The target is a contact-dependent growth inhibition system immunity protein from Kitasatospora herbaricolor.

Target sequence: MMEYLAASYFHQDYRLESDSPIGNLGRFLENEGAAAGQELLSEIQVILSCDMSESEIREIWIETYRSAYNPGVDGITNRKWMECMAAFLASHLDGL

Starting nanobody, numbered sequentially along the chain: QVQLVESGGGLVQAGDSLRLSCAASGRISNHYFMAWFRQAPGKEREFVAAILWKGGLTYYADSVRGRFTISKDNAKNTVNLRMNSLKSEDTAIYYCAAFPVELFIYVDNIENYAYWGQGTQVTVSS

Every structure and binding outcome here is predicted by computation, not measured.

What happens when the nanobody's CDR3 takes the mutations Ile105Met and Asn109Thr?

Result: The variant is expected to be a stronger binder and becomes the baseline. Ile105 sits against a largely hydrophobic patch formed by the target's Pro21, Ile76, Trp81 and Cys84. The longer, more flexible methionine keeps these contacts and also reaches Ile22 and Asp74. Position 109 has no lasting contact before or after, so methionine's reach is the likelier explanation, though the mutations are not separated.

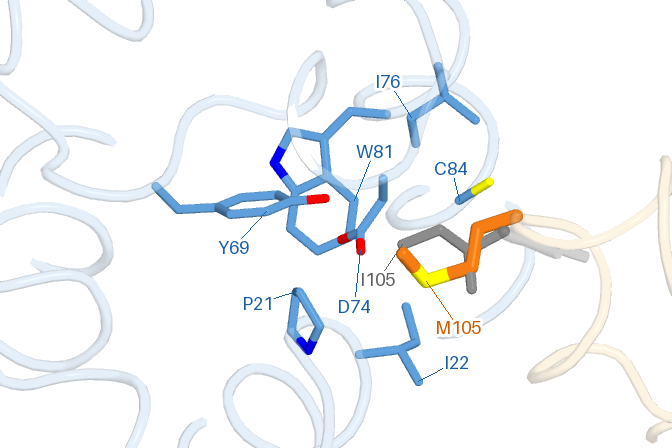
Ile105Met, with the old side chain in gray, the new one in orange, and target residues including Ile22, Asp74 and Trp81 in blue. Each close-up shows one of several predicted models, with close polar atoms joined by dashes; a bond that most other predictions lack is treated as absent in the text.

How does the baseline respond to Phe33Ser, Leu52Phe and Val101Ala?

Result: With a large predicted loss, and no reliable binding pose. These residues, one from each CDR, converge on Ala87 in a target helix, with Leu52 also covering Ala90 and Ser91, and Val101 touching Phe88. Shrinking two side chains while enlarging the third plausibly spoils a close nonpolar fit.

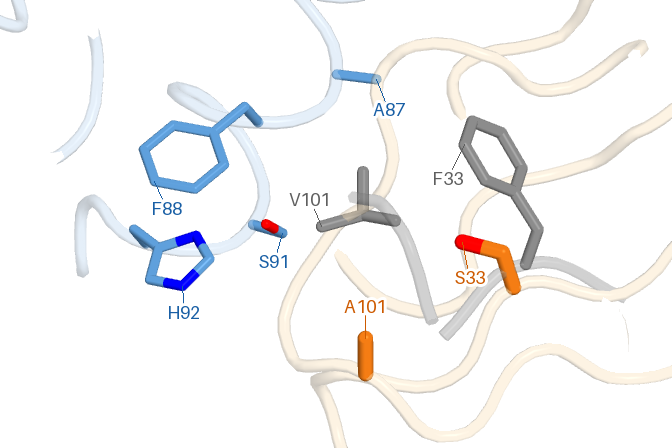
Val101Ala and Phe33Ser, overlaid on the baseline pose near target Ala87, Phe88, Ser91 and His92.

What about Asn30Asp in CDR1 with Leu103Glu in CDR3?

Result: The pair comes out far behind in the prediction, and its placement on the target is uncertain. The old contacts do little to explain this, since Asn30 only grazes target Ser91 and Leu103 has no stable partner. A charge at 103, between the nanobody's interface residues Glu102 and Phe104, might disturb the loop.

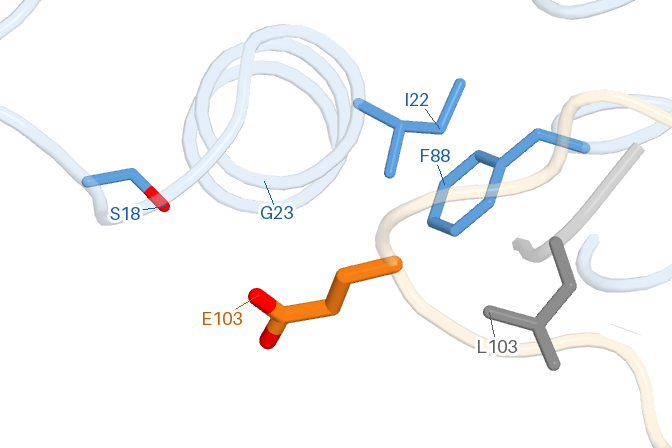
Leu103Glu, overlaid on the baseline pose near target Ser18, Ile22, Gly23 and Phe88.

What do Met105Pro and Tyr113Glu do together in CDR3?

Result: They are predicted to weaken binding sharply, leaving no dependable complex. Tyr113 makes no regular contact, so suspicion falls on the proline. It lacks methionine's reach across the patch around target Trp81, and its ring restricts the backbone of the loop.

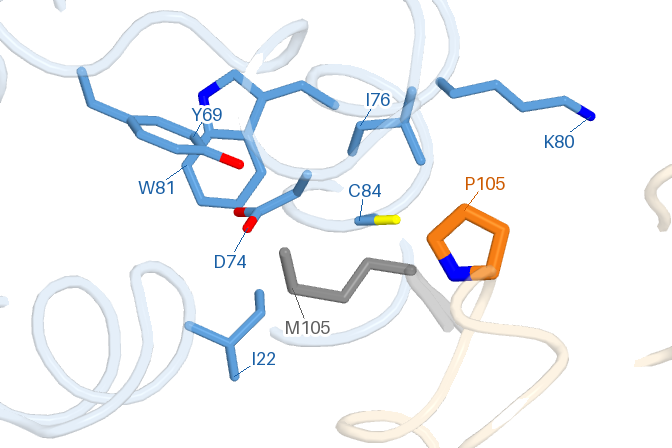
Met105Pro beside target Ile22, Ile76, Trp81 and Cys84.

And if Met105Pro is paired with His31Asn in CDR1?

Result: This variant is also expected to be a much weaker binder, with no convincing pose. In the baseline, His31 hydrogen-bonds to the backbone of target Ser91 and rests against His92, which the smaller asparagine may not reproduce. Proline is the mutation shared with the previous variant, which adds to the case against it.

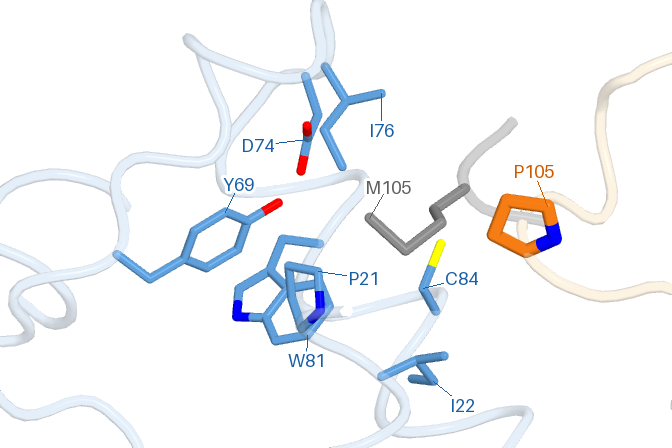
Met105Pro beside target Pro21, Asp74, Ile76 and Trp81.

How does a variant with Tyr59Trp, Val101Gln and Tyr106His fare?

Result: It falls far behind in the prediction and cannot be placed with confidence. Tyr59 in CDR2 lies against target Glu83 and Ala87, while Tyr106 in CDR3 merely brushes Ser20 and Pro21. Tryptophan may crowd the helix, and glutamine at 101 would put a polar group where valine meets the target's nonpolar Ala87 and Phe88. The individual effects remain unknown.

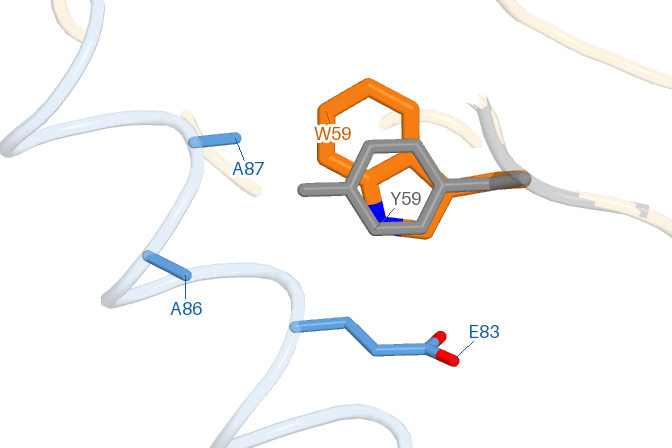
Tyr59Trp, overlaid on the baseline pose near target Glu83, Ala86 and Ala87.

What follows from Phe104Leu and Thr109Ser in CDR3?

Result: A predicted loss. Phe104 spans the target's Lys80, Glu83 and Cys84, whereas leucine reaches only Cys84. The broad ring probably covers the hydrocarbon portions of the lysine and glutamate better. The nanobody's Tyr59 gains a hydrogen bond to the Glu83 backbone, apparently too little to compensate, and position 109 still has no regular partner.

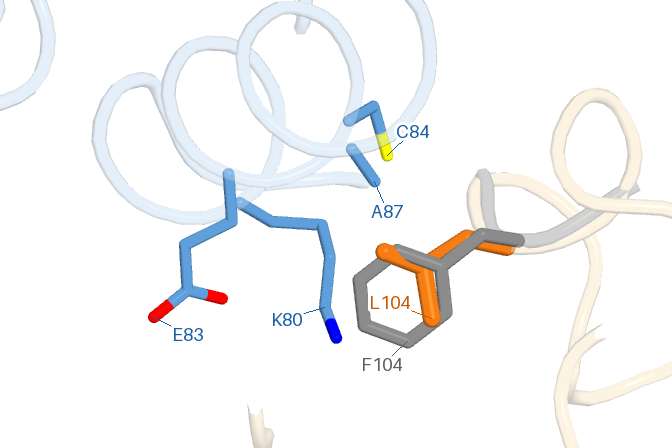
Phe104Leu beside target Lys80, Glu83, Cys84 and Ala87.

What if CDR1 takes both Asn30Asp and His31Arg?

Result: Predicted binding is about level, and the baseline stays. Asp30 skims target Ser91 just as asparagine does. Arg31 loses histidine's backbone hydrogen bond but lies against Ser91 and His92, which may make up for it. Since aspartate is tolerated here, Leu103Glu looks more likely to account for the earlier loss that involved Asn30Asp.

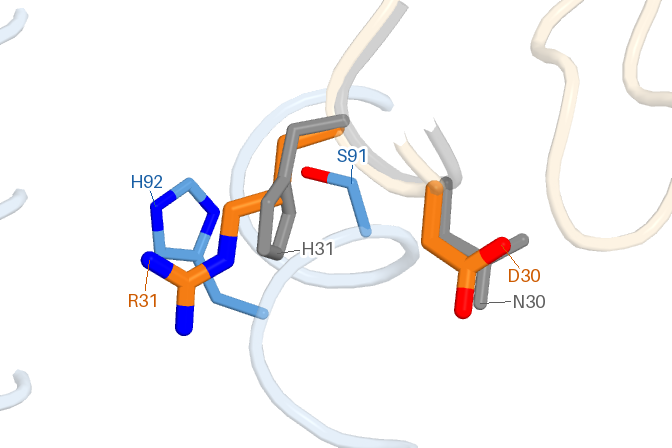
His31Arg and Asn30Asp beside target Ser91 and His92.

Where do Phe33Ala, Leu52Gly and Met105Pro leave the nanobody?

Result: Far behind in the prediction, without a trustworthy pose. Alanine and glycine remove most of the side-chain bulk that Phe33 and Leu52 present to the helix around target Ala87. Proline at 105 already accompanies large losses, however, so this variant cannot show what the truncations cost.

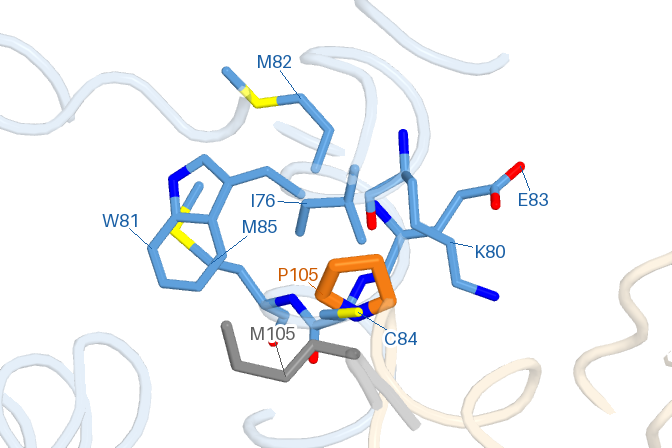
Met105Pro, overlaid on the baseline pose near target Ile76, Lys80, Trp81 and Cys84.

What is the effect of Lys54Leu in CDR2 with Met105Val in CDR3?

Result: Binding is predicted to weaken greatly, and no clear arrangement of the complex emerges. Lys54 touches target Ser91, hydrogen-bonds to the Leu93 backbone and forms a salt bridge with Asp94. A leucine side chain can supply neither polar interaction. Valine keeps position 105 hydrophobic but may be too short for its patch, so either mutation could be responsible.

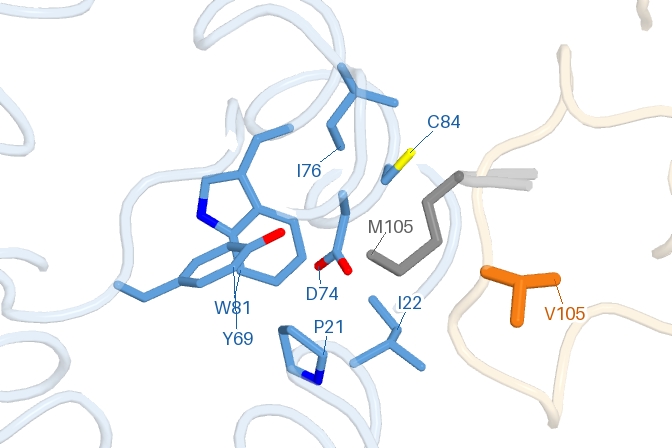
Met105Val, overlaid on the baseline pose near target Pro21, Ile22, Ile76 and Trp81.

How does CDR3 do with Met105Ile, Asn112Gly and Tyr113Glu?

Result: This variant comes out ahead in the prediction, and all three mutations enter the baseline. The contacts do not explain why. Ile105 gives up target Asp74 while keeping the rest of the patch, including Ile22, and positions 112 and 113 have no persistent contact before or after. Glycine and glutamate may act indirectly, through the shape of the loop. Glu113 being tolerated also points to proline as the problem in their earlier pairing.

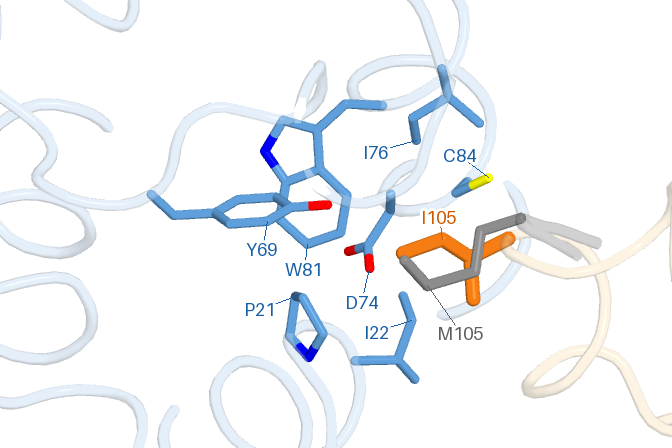
Met105Ile beside target Ile22, Asp74, Ile76 and Trp81.

What comes of changing one aromatic residue in each CDR, with Phe33His, Tyr59Leu and Phe104Trp?

Result: A large predicted loss, with the nanobody's position left unresolved. Histidine brings polarity to where Phe33 meets target Ala87, and leucine lacks the flat ring that Tyr59 lays against Glu83 and Ala87. Tryptophan may be too bulky for Phe104's place on target Lys80, Glu83 and Cys84. Any of the three could contribute.

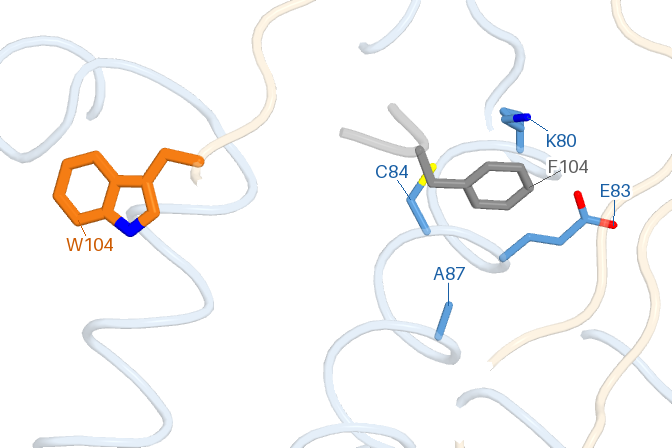
Phe104Trp, overlaid on the baseline pose near target Lys80, Glu83, Cys84 and Ala87.

What happens when Thr109Asn and Glu113Tyr restore two starting residues?

Result: The variant is expected to be a weaker binder, so Thr109 and Glu113 stay. Neither position engages the target steadily in either form, yet the nanobody's Ile105 loses its contact with target Ile22. This suggests that one or both help to position CDR3 from outside the interface.

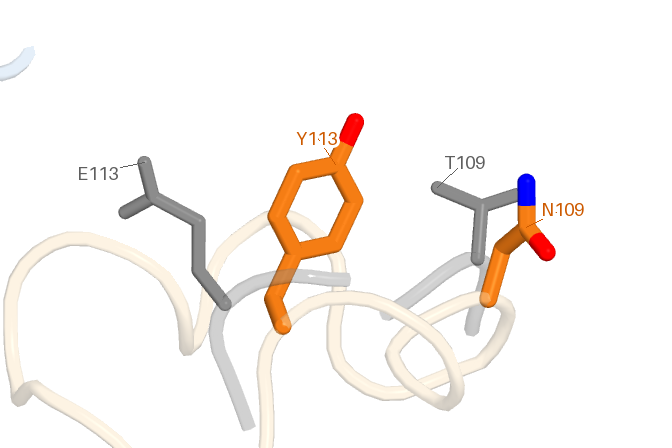
Thr109Asn and Glu113Tyr, with no target residue near enough to be drawn.

How does Asn30Asp in CDR1 combine with Ile105Met in CDR3?

Result: The pair is predicted to strengthen binding, and both mutations join the baseline. Methionine keeps all of isoleucine's contacts and again extends to target Asp74, while Asp30, like asparagine, only brushes target Ser91. Fuller coverage of the patch is the more visible explanation, though a contribution from aspartate cannot be excluded. It also suggests that the earlier gain involving Met105Ile owes more to the accompanying mutations.

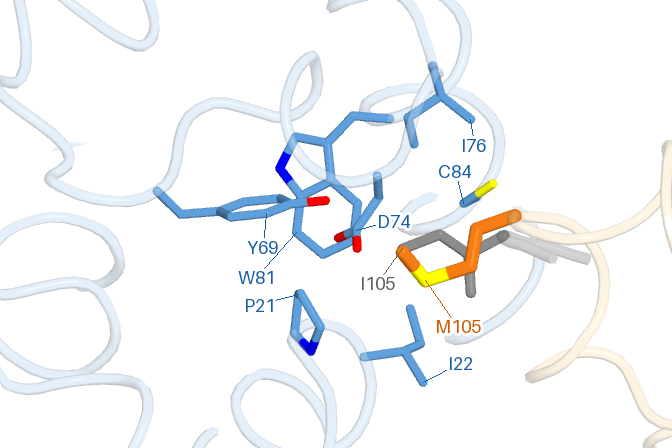
Ile105Met beside target Pro21, Ile22, Asp74 and Trp81.

What about Tyr59Lys in CDR2 with Tyr106Leu in CDR3?

Result: The variant lands far behind in the prediction and has no well-defined pose. In this baseline Tyr59 rests against target Glu83, and Tyr106 lightly touches target Ser20 and Pro21. Lysine could in principle pair with the glutamate, but no benefit is apparent. The shape of tyrosine may matter more there than an opposite charge, although the mutation at 106 could also be responsible.

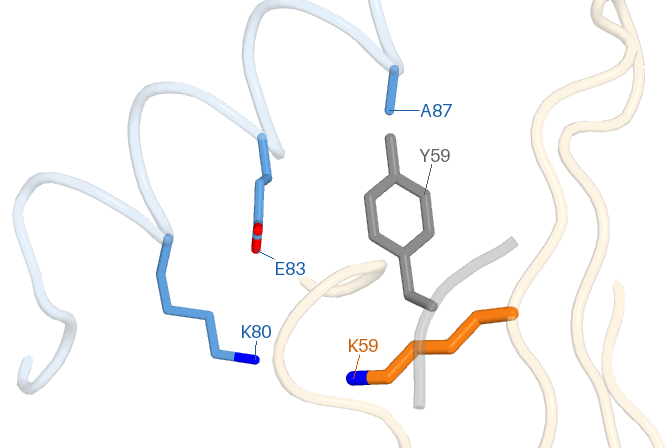
Tyr59Lys beside target Lys80, Glu83 and Ala87.

How does the nanobody respond to Leu57Pro, Tyr59Phe and Met105Glu?

Result: It is expected to be a far weaker binder, and no reliable complex appears. Glutamate at 105 would bring a negative charge into the target's mostly hydrophobic patch, close to its Asp74, which is a plausible cause. Leu57 only grazes target Ala90, but proline could distort CDR2, and phenylalanine removes the hydroxyl from the ring that meets target Glu83. Their shares of the loss cannot be separated.

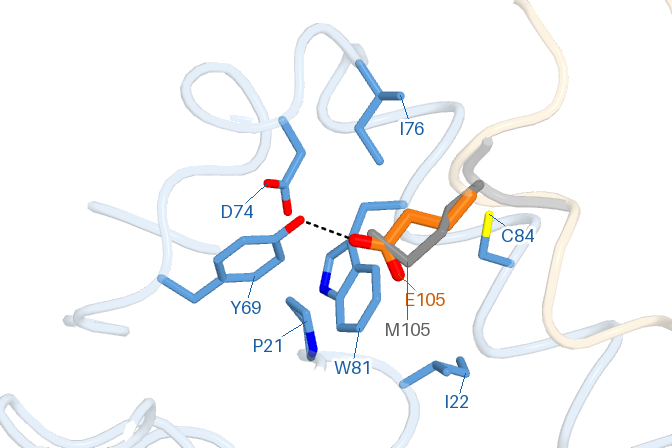
Met105Glu beside target Ile22, Asp74, Ile76 and Trp81.

What do Asp30Asn, Leu52Gly and Met105Ile do together?

Result: They are predicted to weaken binding greatly, and the baseline stands. Leu52 in CDR2 covers target Ala87, Ala90 and Ser91, and glycine holds none of these contacts. The nanobody's Val101 also shifts from Ala87 to Ser91. Ile105 loses target Ile22 and Asp74, while position 30 still just skims Ser91. The mutations at 30 and 105 simply undo the previous gain, so the greater size of this loss suggests that removing leucine has a cost of its own.

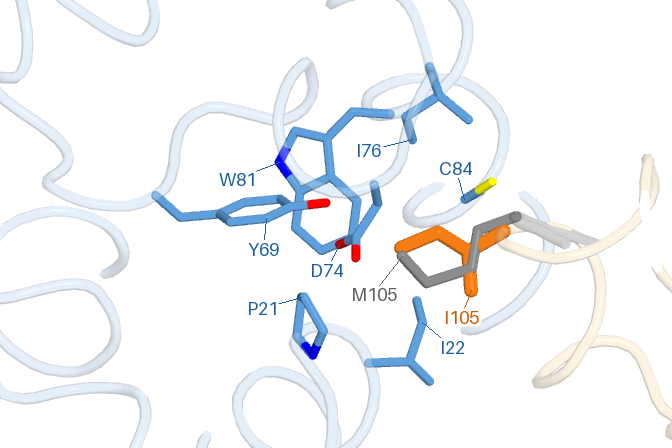
Met105Ile beside target Pro21, Ile22, Asp74 and Trp81.

The best design overall carries Asn30Asp, Ile105Met, Asn109Thr, Asn112Gly and Tyr113Glu. It comes out far ahead of the starting nanobody in the prediction, with a confidently modelled interface.

Final sequence: QVQLVESGGGLVQAGDSLRLSCAASGRISDHYFMAWFRQAPGKEREFVAAILWKGGLTYYADSVRGRFTISKDNAKNTVNLRMNSLKSEDTAIYYCAAFPVELFMYVDTIEGEAYWGQGTQVTVSS

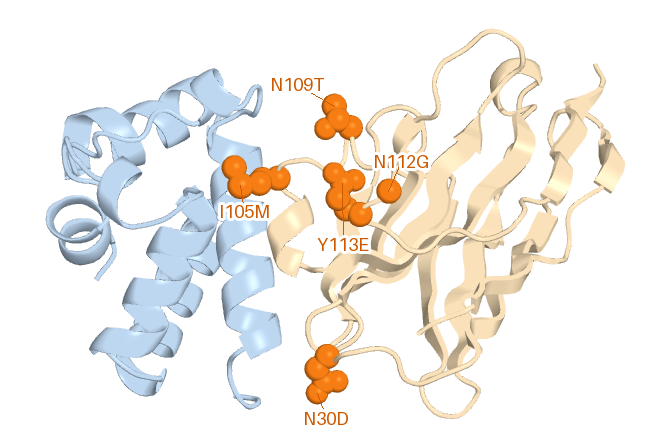
The final complex, with the target in pale blue, the nanobody in pale orange, and the side chains that differ from the start as orange spheres.

What does this target want from a binder? The predictions favor a long, flexible, nonpolar side chain at nanobody position 105, where methionine covers target Pro21, Ile22, Asp74, Ile76, Trp81 and Cys84. Isoleucine is workable but reaches less of the patch. Along the target helix, they favor keeping Phe104 on Lys80 and Cys84, Tyr59 on Glu83, and the nonpolar Phe33, Leu52 and Val101 around Ala87, with Glu102 lying against target Ile22 and Phe88. Near the end of that helix, polar side chains suit the site: His31 and Lys54 hydrogen-bond to the backbones of target Ser91 and Leu93, respectively, and arginine appears tolerable at 31. Away from the interface, the favored combination is Thr109, Gly112 and Glu113, possibly because it shapes CDR3.

The predictions disfavor variants with proline, valine or glutamate at 105, glutamate at 103 or leucine at 54, as well as those that replace the rings at 59 and 104 or make the residues around target Ala87 smaller or more polar. Each of these mutations appears only in combination with others, so its individual cost remains an inference.